# A nanobody against the enamine deaminase RidA

The target was bacterial RidA, an enzyme that hydrolyses reactive enamine and imine intermediates. The site spanned several strands, bearing both hydrophobic and polar side chains, and the neighbouring loops.

Target sequence: MASKRQVVNIPGLAHRAPIPNGAKIGNMVFSSAISGRDTETDKLPEEPDRQAEALFRNIRTFMKNAGATPDNIAHMTVFLKEEKLRDSINKEWVKMFPDEKDRPARHAVTGELRGGMLFQIELIAVL

Starting nanobody: QVQLVESGGGSVQAGGSLRLSCAASGTTSSIRVLGWFRQAPGKEREGVAALILLSGFTYYADSVKGRFTVSLDNAKNTVYLQMNSLKPEDTALYYCAALVRVGRDDDDYSMKIYWGQGTQVTVSA

Backbone model:
């Protein structure tokens, strides 16, 4: 088939490398790592709750530009700078997925994140 | 660089089974997702099953859930798709795909997708 991929981007959330924020291939959507950078201020909020809020806003924008909604998300991998930051993710998680019976699968991993990043998320969605 | 080679396709009657294999070689340590896509004539390529390596999470399209199983043999770097209770609607060219995290340190990741050449599955009534 001629076209294997549709690029998906979040306006104002550019990578330093020449890579898109994600791709859509048929009925599946894959993101690159999405950060909590505020696309209007072009800054990473220093407070965990504010950075997580921006991150989930970026996820909503990514899903919209993929022609989908957060309900299509099947799995999120959450990268945390440290374990206690999970609480900030959980606040936004329950806002985006308020029905306990209707949430994506989630896996969290702690590790090194640079440049003031407290979080990154990679996701898979199915249309 | 990742290379993917599918095998195991063929012709079966409805209700039959096939097992597809996808052997990955090259720089396989950076693979994040191994998945299977299919494309029937005149249709768009669609995702069938995926395995997220970090979590072990598996995804299946609704049309194959309960009939298909994806699994991984880490020692052989090989992902399998066991296809049971096959239907004529499952006829397609099946592709293995690897989503690979490529790039610099933590701030700039790219995800590259590597594809196999495909293996034909034909299910007759």

Binding verdicts here come from assessing interfaces in predicted structures, so structures and outcomes alike were computed rather than measured. Each step edited the best design so far, called the parent. Numbering runs sequentially along each chain and follows no antibody scheme.

## CDR2 beside the target's strands

Step 1, a quick pass on S55T and Y59P, seemed to hurt predicted binding. The parent's S55 hydrogen-bonded to target H75 and lay against target H107, while its Y59 covered target M28 and V126. The variant could not be placed reliably. Threonine adds a branch and proline constrains the backbone, so either might have disturbed the fit.

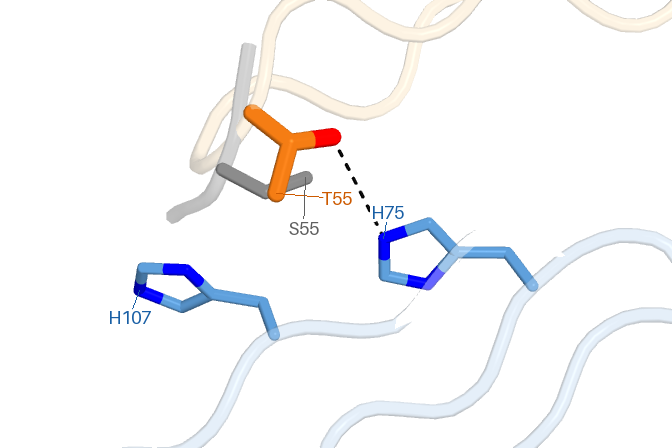
S55T beside target H75 and H107, with the old side chain gray, the new one orange and target residues blue. Only one of the repeated predictions is pictured each time, with dashes for its possible hydrogen bonds; the text counts only contacts that most of the models share.

## CDR3 along the target's loops and strands

In step 2, the binder with D107E and Y109R was predicted to be comparable to the parent, which was kept. CDR3's D107 had formed a salt bridge with target R16, whereas the longer glutamate only grazed target H15, M117 and Q120. Y109 had rested on target Q120, and the arginine instead made a backbone-to-backbone hydrogen bond with target A33. Gain and loss may have cancelled.

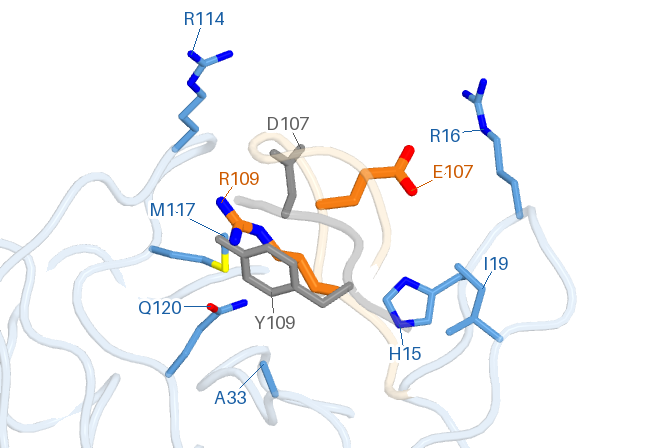
D107E and Y109R among target H15, R16, A33, M117 and Q120.

For step 3's R101I and G103D variant, predicted affinity rose. R101 had scarcely reached target E122, but isoleucine settled against target S32 and E122. G103 had no steady partner, and aspartate formed a salt bridge with target R114. The binder's R104 and Y109 also gained contacts. Closer packing and charge pairing were both plausible causes, and both edits were carried forward.

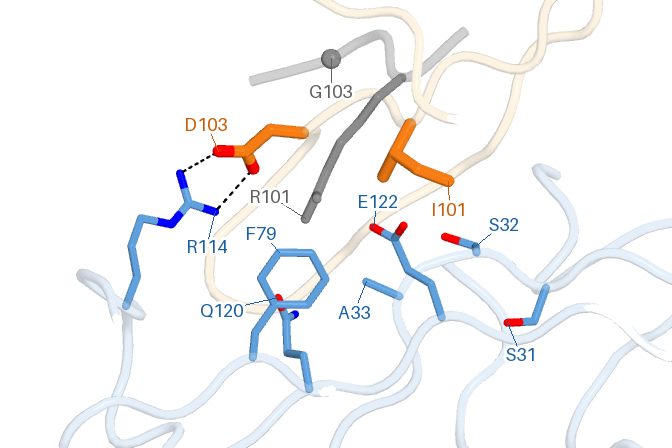
R101I and G103D near target S32, R114 and E122.

Step 4 set R104I and M111I against the parent, and the predicted advantage went to the variant. R104 had touched target I19, while isoleucine reached target A17 as well. At binder position 111, isoleucine kept methionine's contacts with target G22 and F30 but gave up A23. The binder's S110 gained a hydrogen bond to the backbone of target P20. Less flexible hydrophobic side chains probably suited these nonpolar patches. This variant became the parent.

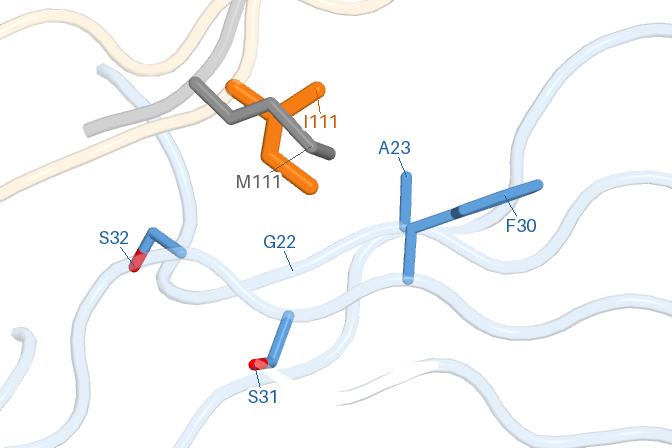
M111I with target G22, A23 and F30.

## The CDRs around the central strands

Of the parent and step 5's L54Q and I101R variant, the better predicted binder was the parent, by far. CDR2's L54 had lain on target F79, with a backbone hydrogen bond to target H107. Glutamine lost both and simply leaned on H107. Arginine at binder position 101 gave up isoleucine's packing on target S32 and E122, and the salt bridges from binder D103 to target R114 and binder D107 to target R37 disappeared. Both positions seemed to prefer hydrophobic residues, though their effects were not separated.

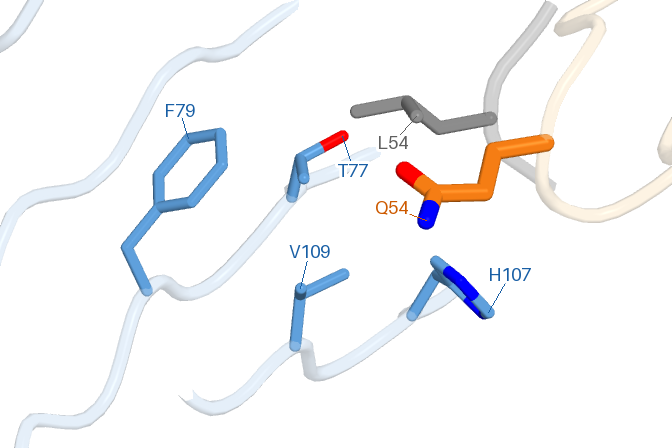
L54Q next to target F79 and H107.

Step 6, a quick pass on R32K and I111S, seemed to hurt modelled binding badly. CDR1's R32 had paired with target E122, and CDR3's I111 had sat on target G22 and F30. No trustworthy pose emerged. Lysine keeps the charge with less reach, and serine removes most of the hydrophobic surface, so either could have contributed.

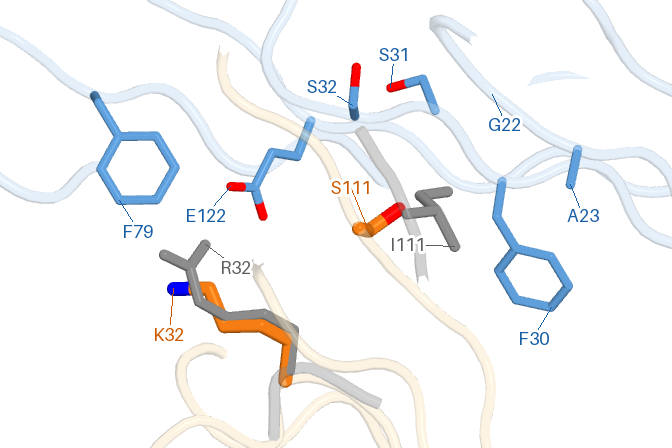
I111S and R32K, with the variant laid onto the parent's pose, near target G22, F30 and E122.

In step 7, the binder with I52V and D103N was a far stronger predicted hit than the parent. CDR2's I52 had touched target H75 and I124, while the smaller valine touched only H75. Asparagine replaced D103's salt bridge to target R114 with a hydrogen bond and packing. Elsewhere, binder D107 gained a hydrogen bond to target S35, and framework Q39 met target M1. The nanobody may have seated differently, but the local contacts did not explain so large a gain. Both edits were carried forward.

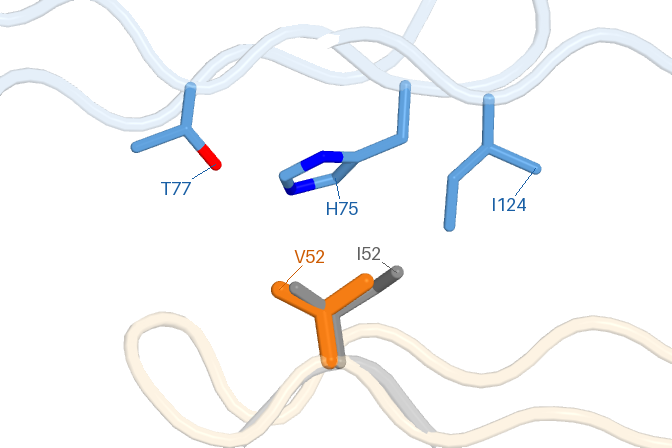
I52V beside target H75, T77 and I124.

## CDR2 and the C-terminal half of CDR3

For step 8's S55H and Y109L variant, predicted affinity fell sharply, and the complex had no dependable arrangement. The parent's Y109 packed against target A33 and Q120, hydrogen-bonded to Q120, and bonded through its backbone to target S32. Leucine lacks both the ring and the hydroxyl. Histidine at binder position 55 may also have crowded target H75 and H107, where serine had fitted.

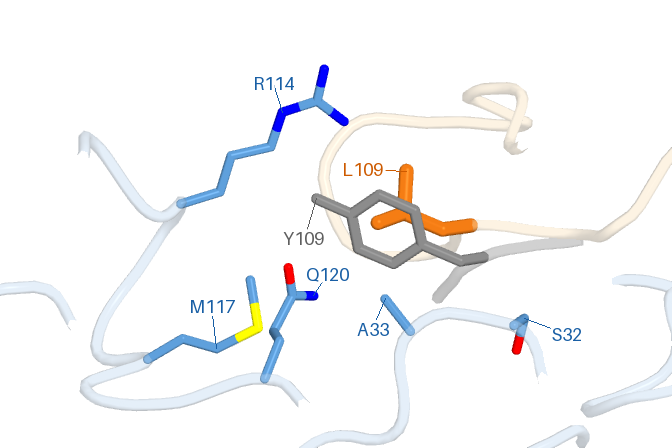
Y109L among target S32, A33 and Q120.

Step 9 compared S55L and I111V with the parent, which held a large predicted advantage. The variant's placement was uncertain. Leucine could not supply serine's hydrogen bond to target H75, and valine offered less bulk to cover target G22 and F30. Like threonine and histidine before it, leucine was larger than serine, hinting at limited room.

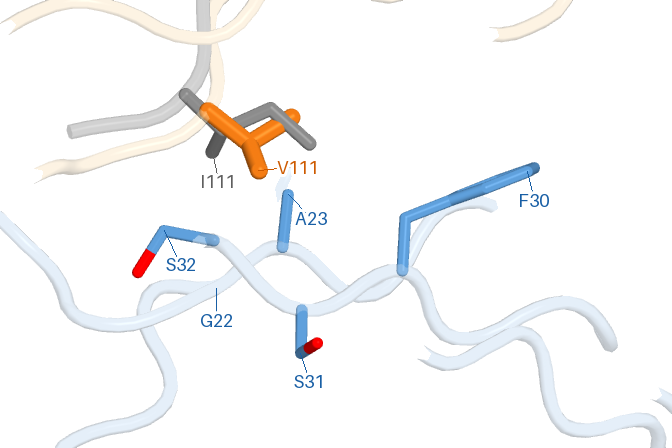
I111V, with the variant laid onto the parent's pose, near target G22 and F30.

Between the parent and step 10's F57S and I113N variant, the parent was expected to bind far better. Its F57 had spread over target A74, H75 and A105, and its I113 had met target I25. Both edits put smaller polar groups in place of hydrophobic ones, which may be why no convincing pose was found.

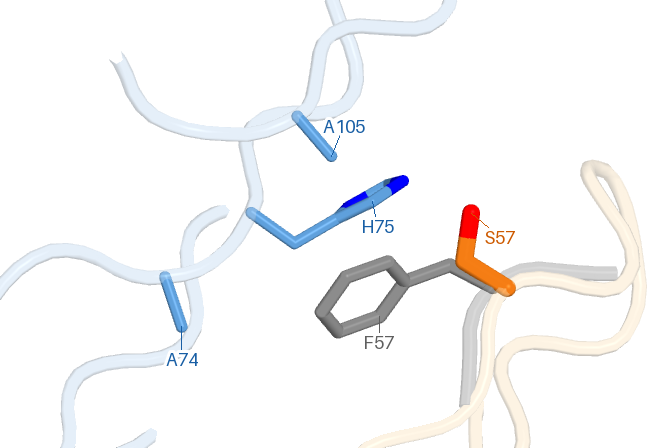
F57S, with the variant laid onto the parent's pose, by target A74, H75 and A105.

Step 11, a quick pass on L99V and Y109R, seemed to weaken predicted binding greatly. Valine kept L99's contact with target F30. Arginine, however, lost Y109's hydrogen bonds and only brushed target A33, Q120 and their neighbours. The bonds from binder L54 to target H107 and binder N103 to target R114 vanished too. Y109R had been tolerated alongside D107E in step 2, so any cost probably depended on the surrounding loop.

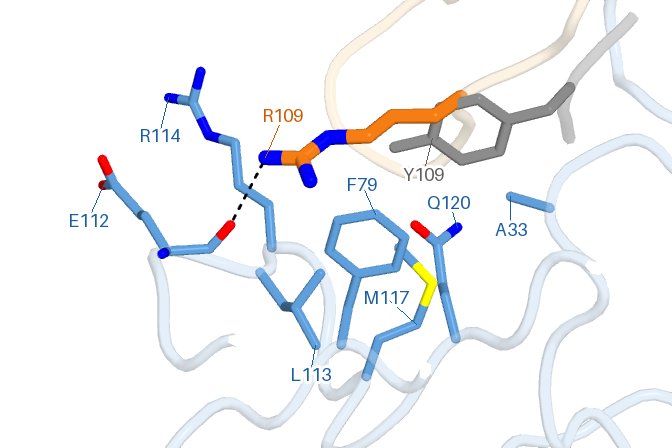
Y109R near target A33, F79, L113 and Q120.

## Across the CDR2 and CDR3 surfaces

In step 12, the binder with Y59Q and N103D was predicted to match the parent, which stayed in place. Glutamine kept Y59's contact with target V126 but lost M28. Aspartate traded N103's hydrogen bond to target R114 for the earlier salt bridge. Unless the edits offset each other, both positions had some latitude, and step 7's gain owed little to asparagine alone.

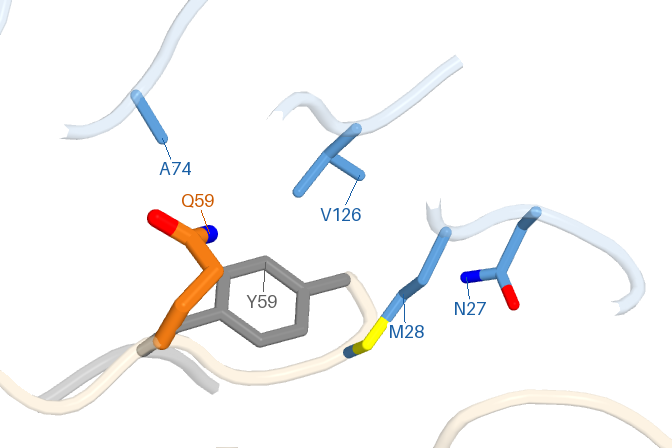
Y59Q beside target M28 and V126.

For step 13's F57S and D106Y variant, computed affinity dropped steeply. D106 had been only loosely engaged, and tyrosine added packing and a hydrogen bond to the backbone of target G115. But serine merely skimmed target H75, where F57 had covered A74, H75 and A105. Binder L54 and S55 also lost their hydrogen bonds. Together with step 10, this suggested that the ring helped to seat CDR2.

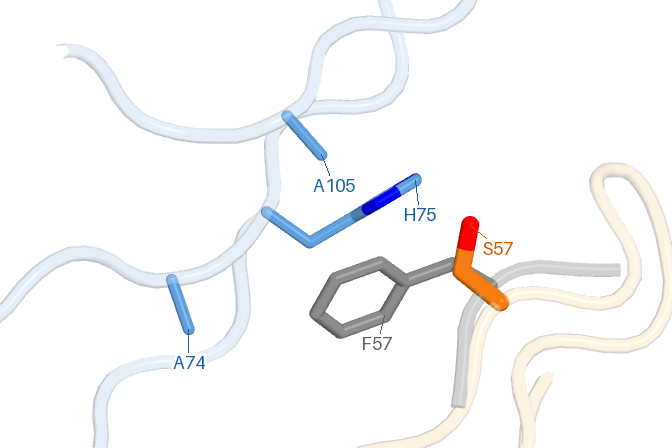
F57S facing target A74, H75 and A105.

Step 14 weighed L54Y and S55R against the parent, and the prediction strongly favored the parent. L54 and S55 had fitted against target F79, H75 and H107. The variant gave no reliable pose, possibly because two larger side chains overfilled that space.

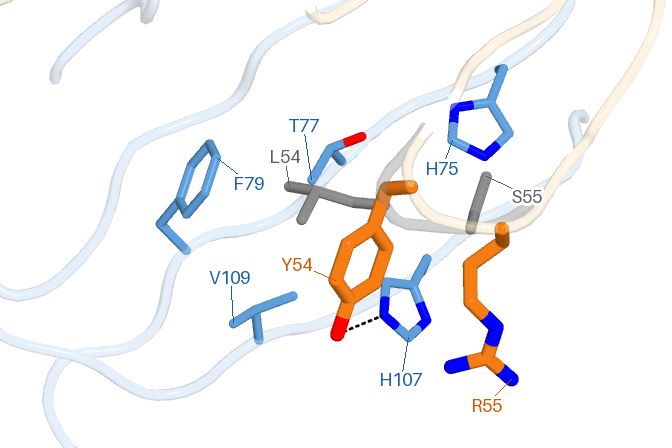
L54Y and S55R by target H75, F79 and H107.

Of the parent and step 15's I104L and Y109R variant, the parent was much the better predicted binder. Leucine preserved I104's contact with target I19. Arginine kept Y109's backbone bond to target S32 and its packing on A33, and added a backbone bond to target H15, but lost target Q120. As in step 11, binder L54 and N103 lost their hydrogen bonds, pointing to the shared Y109R as the likelier cause.

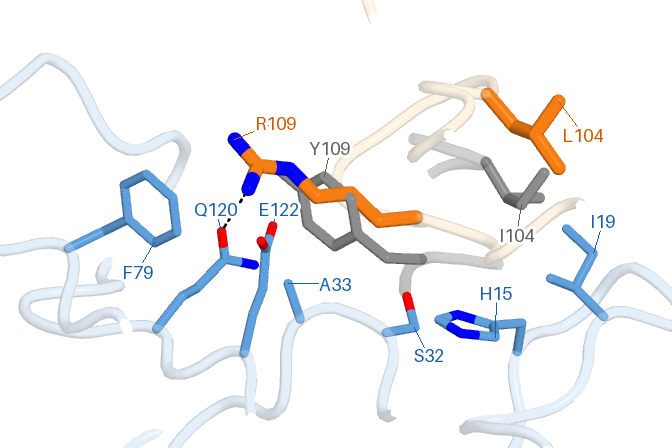
Y109R and I104L among target H15, I19, S32, A33 and Q120.

## The resulting interface

The best design came from step 7 and differed from the start by I52V, R101I, G103N, R104I and M111I. It was predicted to bind far better than the starting nanobody, with a confidently modelled interface.

Final nanobody: QVQLVESGGGSVQAGGSLRLSCAASGTTSSIRVLGWFRQAPGKEREGVAALVLLSGFTYYADSVKGRFTVSLDNAKNTVYLQMNSLKPEDTALYYCAALVIVNIDDDDYSIKIYWGQGTQVTVSA

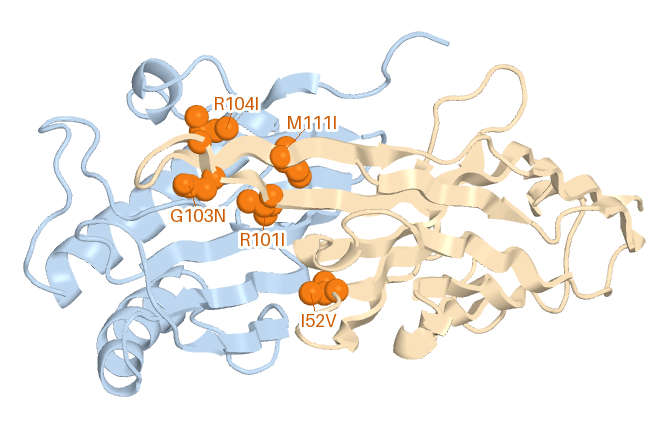
The whole final complex, with the target pale blue, the binder pale orange and side chains that differ from the start as orange spheres.

Every step paired two edits, so preferences at single positions remain inferences. In CDR2, the predictions favored a compact binder V52 and a small, hydrogen-bonding S55 at target H75. They also favored leucine at binder position 54 against target F79, and a ring at 57 over target A74, H75 and A105.

In CDR3, they favored isoleucines at 101, 104 and 111, against target S32/E122, I19 and G22/F30 respectively. Polar anchors completed the modelled fit: binder Y109 at target Q120, asparagine or aspartate at binder 103 for target R114, binder D107 at target R16, S35 and R37, and CDR1's R32 at target E122. Binder F37, L99, I113 and W115 covered the hydrophobic patch of target I25, M28 and F30.

The predictions argued against enlarging binder S55, shrinking F57 or I111, replacing Y109 in the final loop, and putting polar side chains where hydrophobic ones were already packed, with Y59Q a tolerated exception.